The starting design is a nanobody that lies across the β-strands of a DUF2846 domain-containing protein from Betaproteobacteria. All structures and binding effects described here are predicted by computation, not measured in a laboratory.

Target: MSIKPAAIVGQVILYGAFAAFIGYFATNPRYQHIGPDRALLKLSFAHFGDRDCRKRTAEELEKMPRNMRNPLDCPRERSDILLHVDLDGAPLYHGTLHPTGIAKDGISTIYRRFELPAGKHQLSVKMSDNVRVEGFKFVKEAEVELKPAQVLVVDFNPDKGGLFFQ

Starting nanobody: DVQLVESGGGLVQPGGSLRLSCAASGFTFSDYYMGWFRQAPGKEREFIGTIYPFGGDPWYAVSEKGRFTISRDNSKNTLYLQMNSLRPEDTAVYYCARADEIVGGKGFDYWGQGTLVTVSS

Structure prediction before any mutation:
């Protein structure tokens, strides 16, 4: 079934009504506190994507000035960061984080917050910093137990082995 | 402008296999998550799984793991669903859909017309 203009208009109307409904209830219970049986999961980190480097040939190196011979030819552009977070077997967040700057050579960042029930959860976090290579280089999976009003932060630091919870 | 067209449905015997295709146009296919859904008569639409951009690994709903395989060919702008060991309860209209990102299991903004799969002896 192809999507027709009338279907698109219908989806816009439904989304608008749903957004108004959500907006009305969101203003009554301002997010001033986490409920008595709720906890918070934050995705908060920054990381550089890999560059697509290639090894220069011996011929290429011979043509370069001796003091400028670099065996690697690396473009400035950084890969996107691919981030998958699953909670209790379901996708909580699946998306890409884009490098900053016009040349796409800057750091990629994420800051997202998710309210979830307190208690035990199966948390799976997978991250790739090179979308040209299939799979996820960094994986952290764990059962976490969240106390009411607890904030759990998913962070990334290469010096701490990659992904970690705090 | 965005179009998703499913094909490959039909009648198949229990235990058989089918490969569904979803041809995409009107957008940069490789930038999007793609997903498969199905809807059996009288039931709500059921999520099967997704595959992330750039031709990466698929993610499956737990109940479908092991029999169905999602793949994509970004050079052909085509999404695939390989279904093996089909059972009568797999009878449904199968839909492909796209998403820029998936948050809480939602985010699919365009849907195909569906292709009917009937599994019966």
């Amino acid at each position: 079934m192809s999507i027709k203009p009338a279907a698109i208009v219908g989806q816009v109307i439904l989304y608008g009504a749903f957004a108004a409904f959500i907006g009305y209830f969101a203003t009554n219970p301002r997010y001033q506190h986490i409920g008595p049986d709720r906890a918070l999961l934050k995705l908060s980190f920054a990381h550089f994507g890999d560059r697509d480097c290639r090894k220069r040939t011996a011929e290429e190196l011979e043509k370069m000035p001796r003091n400028m011979r670099n065996p690697l030819d690396c473009p400035r552009e950084r890969s996107d960061i691919l981030l998958h977070v699953d909670l209790d077997g379901a996708p909580l967040y699946h998306g890409t984080l884009h490098p900053t700057g016009i040349a796409k050579d800057g750091i990629s960042t994420i800051y997202r917050r998710f309210e979830l029930p307190a208690g035990k959860h199966q948390l799976s976090v997978k991250m790739s910093d090179n979308v040209r290579v299939e799979g996820f280089k960094f994986v952290k999976e764990a059962e976490v137990e969240l106390k009411p009003a607890q904030v759990l932060v998913v962070d990334f630091n290469p010096d701490k082995g990659g992904l970690f919870f705090q | 402008d965005v179009q998703l067209v499913e094909s490959g449905g039909g009648l198949v015997q229990p235990g058989g296999s089918l490969r569904l295709s979803c041809a995409a146009s009107g957008f940069t296919f490789s930038d999007y998550y793609m997903g498969w859904f199905r809807q059996a008569p009288g039931k709500e639409r059921e999520f099967i799984g997704t595959i992330y951009p750039f031709g990466g690994d698929p993610w499956y709903a737990v109940s479908e793991k092991g029999r169905f395989t999602i793949s994509r060919d970004n050079s052909k702008n085509t999404l695939y669903l390989q279904m093996n060991s089909l059972r009568p309860e797999d009878t449904a209209v199968y839909y492909c859909a796209r998403a820029d990102e998936i948050v809480g299991g939602k985010g699919f903004d365009y849907w195909g017309q569906g292709t009917l799969v009937t599994v019966s002896s």

Residues are numbered sequentially along each chain, not by an antibody scheme. In the binder's CDR1, Tyr33 hydrogen-bonds to target His84 and the Gly95 backbone. In CDR2, Tyr52 rests against target Leu82, His84 and Phe136, while Trp59 hydrogen-bonds to target Asp86. CDR3 pairs its backbone with the target strand running from Pro91 to His94, and its Glu101 forms a salt bridge with target Arg112. Each variant is built on the best design so far, the incumbent, and compared with it.

The first variant, E101Y, ranks lower. Glu101 offers a negative charge to target Arg112, whereas neutral tyrosine cannot form that salt bridge. The variant has no reliable pose, so the lost charge pair is only a plausible explanation.

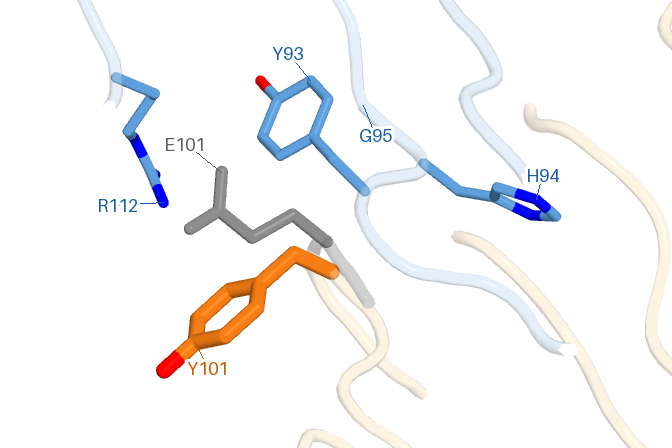
E101Y is shown near target Tyr93 and Arg112, with the old side chain gray, the new one orange and target residues blue. These views use one predicted model apiece and draw its polar contacts as dashes; the discussion ignores those that don't recur across predictions.

Together, I102L and V103L are expected to reduce affinity. The binder's Ile102 lies against target Pro91 and His94, and its Val103 against Tyr93 and Phe114. The leucines cannot be placed with confidence. Both original residues are β-branched, a shape that favors extended backbones and may support the strand pairing.

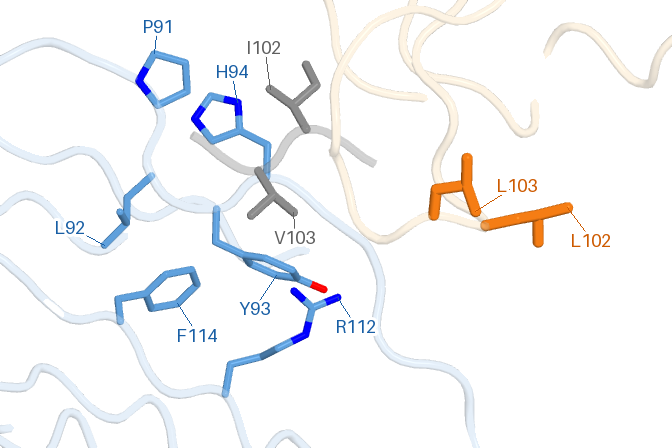
I102L and V103L appear beside target Pro91, Tyr93, His94 and Phe114.

G105F ranks higher and becomes the incumbent. Glycine offers only a backbone hydrogen bond to target Pro91; phenylalanine instead lays its ring against Ala90 and Pro91. Covering this small nonpolar patch probably accounts for the gain. Elsewhere, binder Phe54 reaches target Asp80, while binder Val103 loses contact with Tyr93.

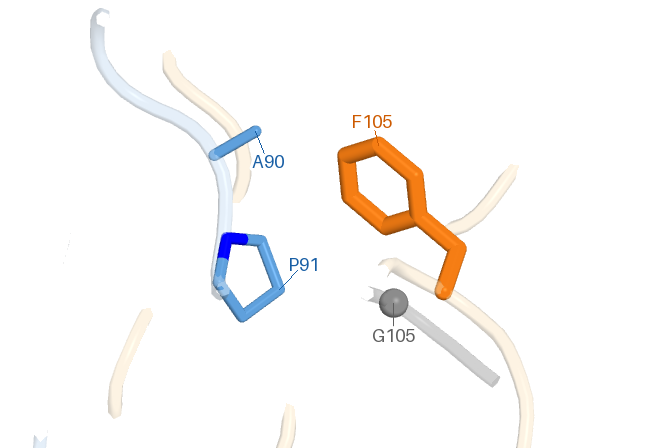
G105F is shown with target Ala90 and Pro91.

With I102F, the design ranks far lower. Ile102 touches target Pro91 and shares a backbone hydrogen bond with His94. No dependable pose emerges with phenylalanine, whose larger ring may fit poorly so close to the paired backbones.

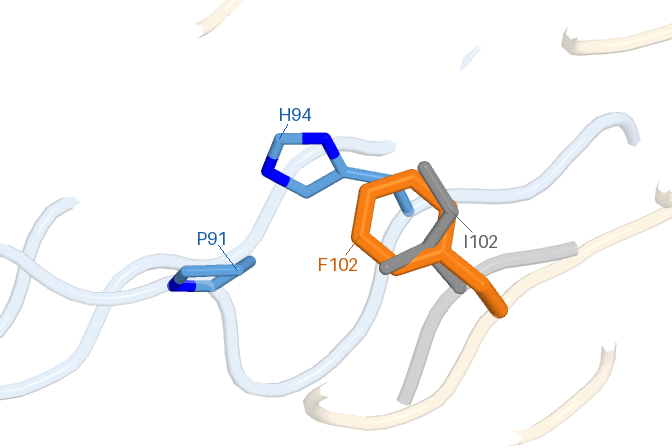
I102F is drawn beside target Pro91 and His94.

Combining W59Y with E101R is expected to reduce affinity sharply. Besides bonding to target Asp86, Trp59 covers Ala90, Pro91 and His94, a span that tyrosine may not match. Arginine at 101 replaces the partner of target Arg112 with a like charge. Either could be harmful, and the variant's position is too uncertain to say more.

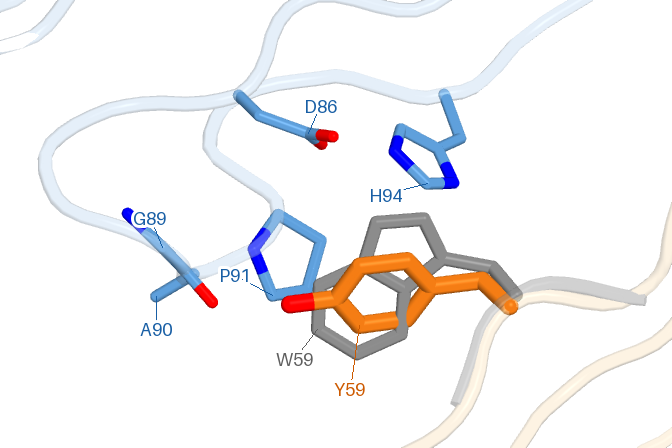
W59Y appears with target Asp86, Pro91 and His94.

I102G also ranks far below the incumbent. Glycine could in principle keep the backbone bond to target His94, but it removes the side chain that meets Pro91 and makes the loop more flexible. The lack of a settled pose suggests that isoleucine helps hold CDR3 in shape.

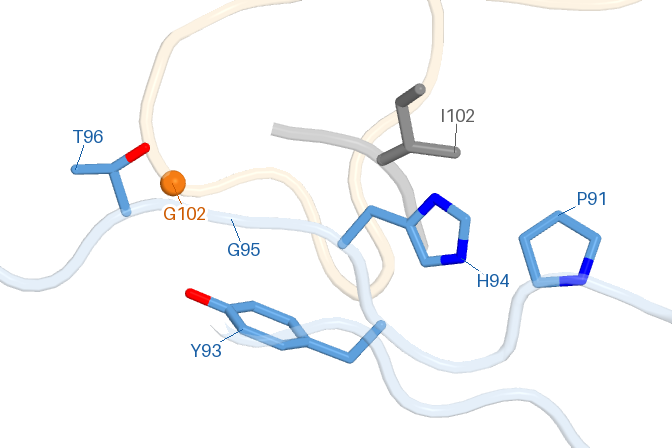
I102G is shown near target Pro91, Tyr93 and His94.

A large loss of affinity is predicted for Y33N with T50D. Tyr33 combines its hydrogen bonds with close packing against target His84, His94 and Gly95, while binder Thr50 only grazes His94. No trustworthy pose results. Asparagine is probably too short to replace the ring, and aspartate may bury an unpaired charge.

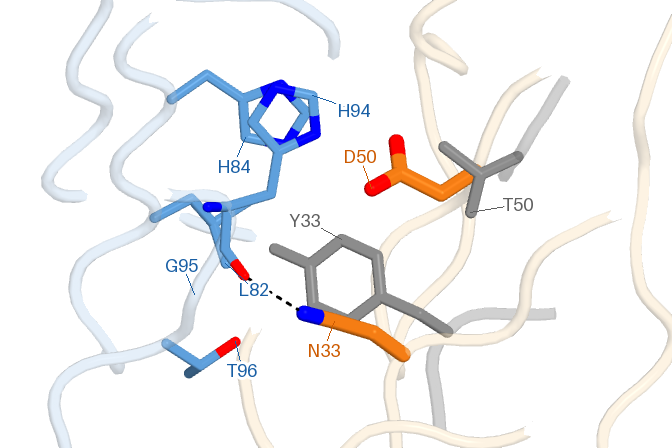
Y33N and T50D are drawn with target His84, His94 and Gly95.

The variant carrying E101Y and I102W ranks far lower. It gives up the salt bridge to target Arg112 and puts a bulky indole where isoleucine meets Pro91. Its contacts cannot be established, but the drop is in keeping with the separate results for E101Y and I102F.

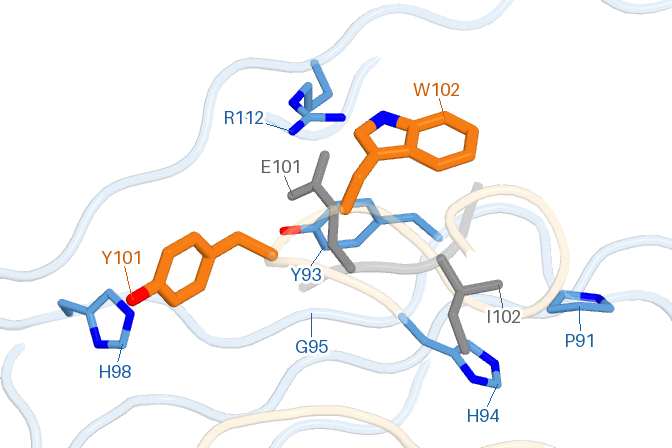
E101Y and I102W appear near target Pro91, His94 and Arg112.

W59K with G104F is expected to reduce affinity greatly. Lysine might pair with target Asp86, but it lacks the broad face that tryptophan presents to Pro91 and His94. Binder Gly104 bonds through its backbone to target Pro91 and Leu92; without a credible pose, the effect of phenylalanine there remains unknown.

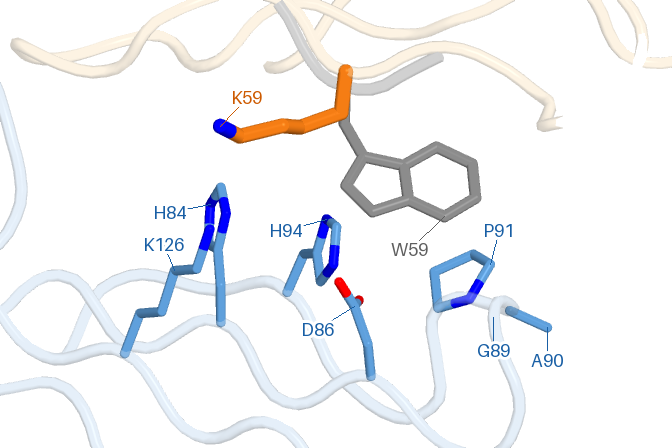
W59K is shown among target Asp86, Pro91, His94 and Lys126.

G56R with D57L ranks higher, and both substitutions are carried forward. Previously, Gly56 only brushes target Glu134, and Asp57 holds a like charge close to it. Now Arg56 and Leu57 both lie against Glu134 and hydrogen-bond to it through their backbones. Binder Tyr52 also gains a bond to the target Gly135 backbone, although Phe54 leaves target Asp80. Relief of charge repulsion is a likely contributor, but neither substitution is tested alone.

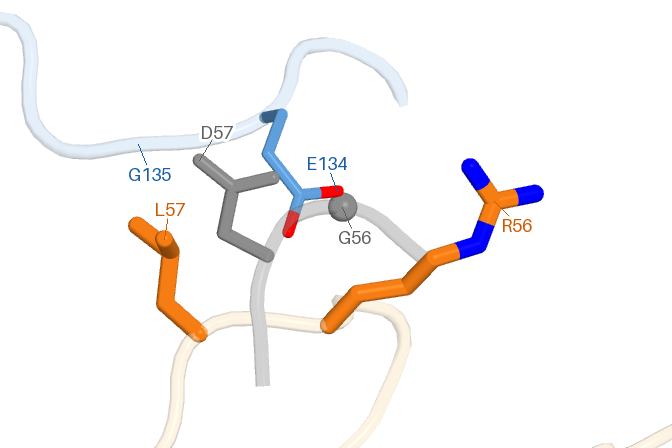
G56R and D57L are drawn beside target Glu134 and Gly135.

Introducing I102Q and F105M sends the ranking far lower. Glutamine brings a polar amide to the spot where isoleucine meets target Pro91 and His94, and methionine replaces the ring over Ala90 and Pro91 with a flexible chain. Both may loosen the packing, though the variant cannot be positioned reliably.

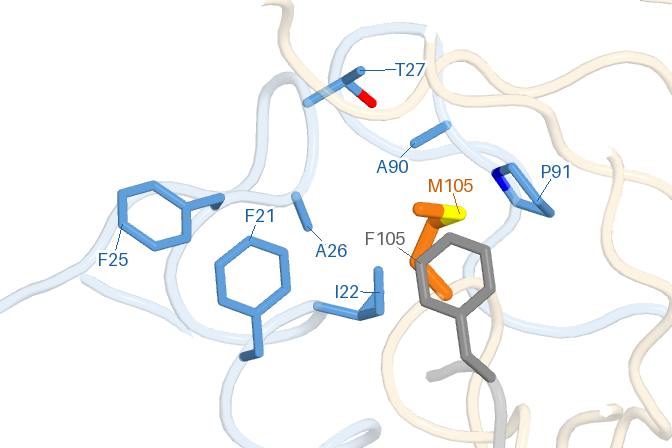
F105M appears with target residues including Phe21, Phe25, Ala90 and Pro91.

P53Y with W59H is predicted to weaken binding greatly. Pro53 makes only glancing contact with target Thr96, but its rigidity may shape CDR2. Histidine at 59 can form hydrogen bonds, yet offers less surface than tryptophan to the target patch around Asp86 and Pro91. As with the other Trp59 replacements, no clear pose emerges, and a second substitution clouds the cause.

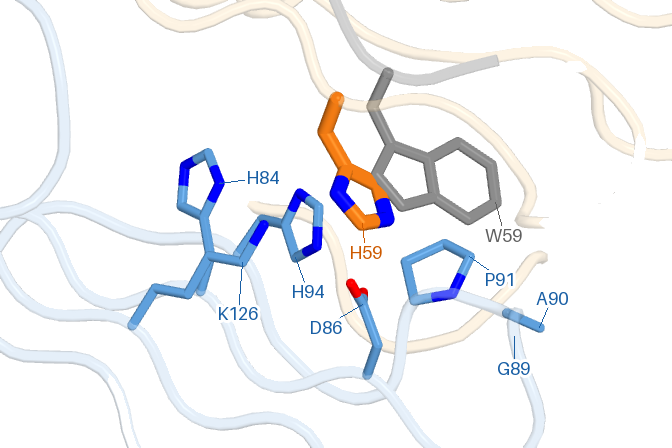
W59H is shown near target Asp86, Pro91 and His94.

The pair Y33H and G104F ranks lower. His33 still touches target His94 and Gly95 and finds a hydrogen bond to Thr96, but loses tyrosine's bonds to His84 and Gly95. Phe104 keeps the backbone bond to target Pro91 and trades the one to Leu92 for packing. CDR2 contacts shift too, with Tyr52 now bonding to target His84 and Arg56 losing its bond to Glu134. The new interactions apparently do not repay those lost.

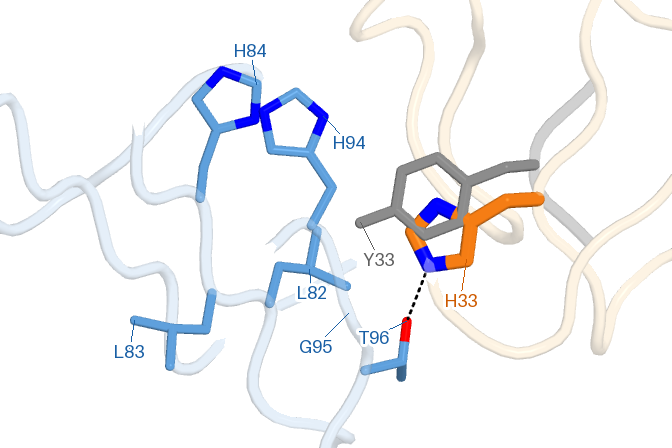
Y33H is drawn with target His84, His94, Gly95 and Thr96.

D100E with G104K is expected to enhance affinity, and this variant becomes the incumbent. Neither aspartate nor glutamate at 100 makes a lasting target contact. Lys104 preserves the backbone bonds to target Pro91 and Leu92 while adding packing against Leu92, and framework Val62 reaches target Gly89. Extra contact with intact strand pairing may explain the gain, although Glu100 could contribute indirectly.

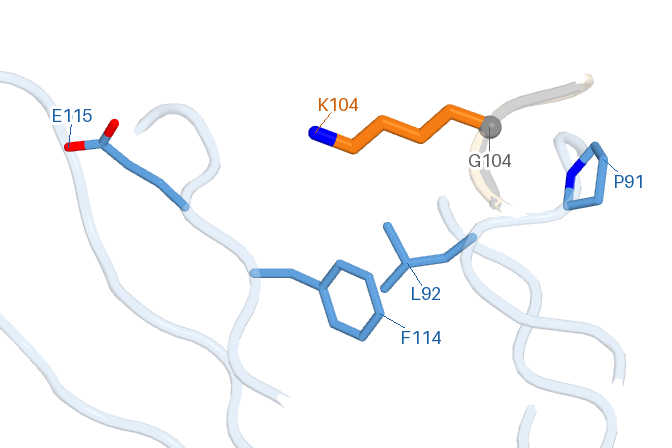
G104K appears beside target Pro91, Leu92, Phe114 and Glu115.

R56G combined with I102F ranks far lower. Glycine at 56 loses the backbone bond to target Glu134, as does neighboring Leu57, and Trp59 no longer packs against target Asp86. Phe102 keeps isoleucine's contacts with target Pro91 and His94, so contacts reveal no penalty there, although I102F alone also ranks far lower.

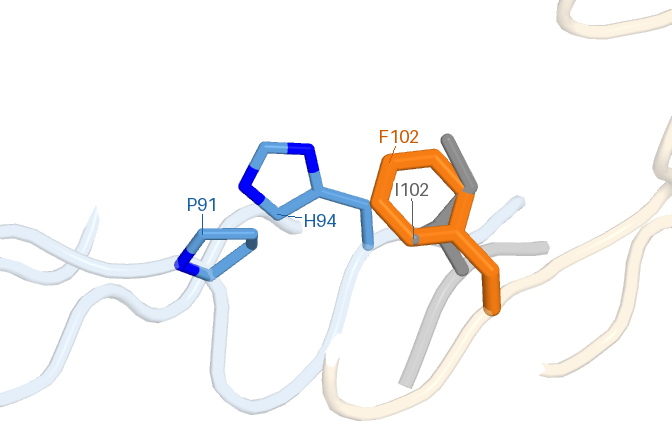
I102F is shown next to target Pro91 and His94.

Y52L with R56L ranks higher, and both are kept. Leu52 stays against target His84 and Phe136 but gives up tyrosine's hydrogen bonds to Glu134 and Gly135 and its contact with Leu82, which binder Pro53 now touches. Leu56 retains the backbone bond to target Glu134, suggesting that a positive charge is unnecessary there. The contacts do not clearly explain the improvement.

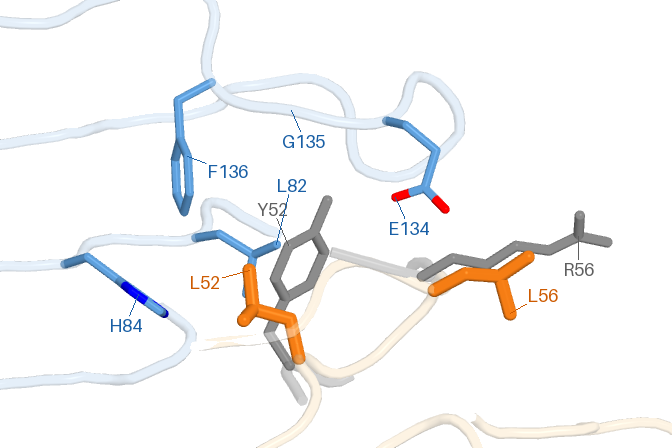
Y52L and R56L are drawn with target Leu82, His84, Glu134 and Phe136.

This last variant is the best overall. It carries Y52L, G56L, D57L, D100E, G104K and G105F, ranks far above the starting design, and has a confidently predicted interface.

Final nanobody: DVQLVESGGGLVQPGGSLRLSCAASGFTFSDYYMGWFRQAPGKEREFIGTILPFGLLPWYAVSEKGRFTISRDNSKNTLYLQMNSLRPEDTAVYYCARAEEIVKFKGFDYWGQGTLVTVSS

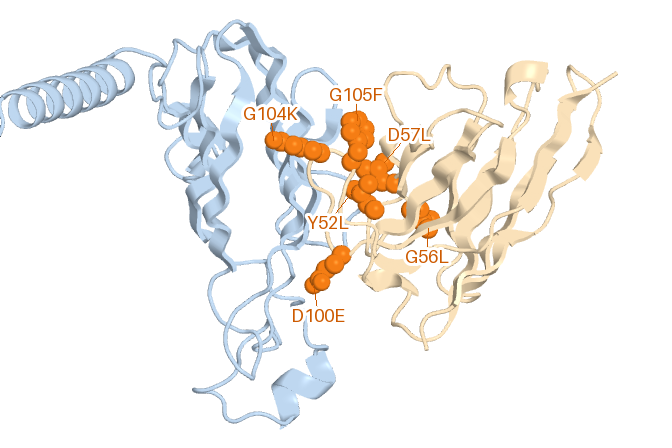
The final complex shows the target in pale blue and the binder in pale orange, with side chains that differ from the start as orange spheres.

For this target, the predictions favor a CDR3 that pairs with the strand from Pro91 to His94. In the binder, that means an acidic residue at 101 facing target Arg112, compact β-branched residues at 102 and 103, a residue such as lysine at 104 that preserves the backbone bonds, and phenylalanine at 105 over target Ala90 and Pro91. Binder Tyr33 and Trp59 each combine a ring with hydrogen bonding and appear worth keeping, though neither is replaced alone. In CDR2, leucine suffices at 52, and uncharged residues at 56 and 57 suit the neighborhood of target Glu134. The predictions argue against like charges near target Glu134 or Arg112, against smaller side chains at binder positions 33 and 59, and most clearly against exchanging Ile102 for glycine or an aromatic ring.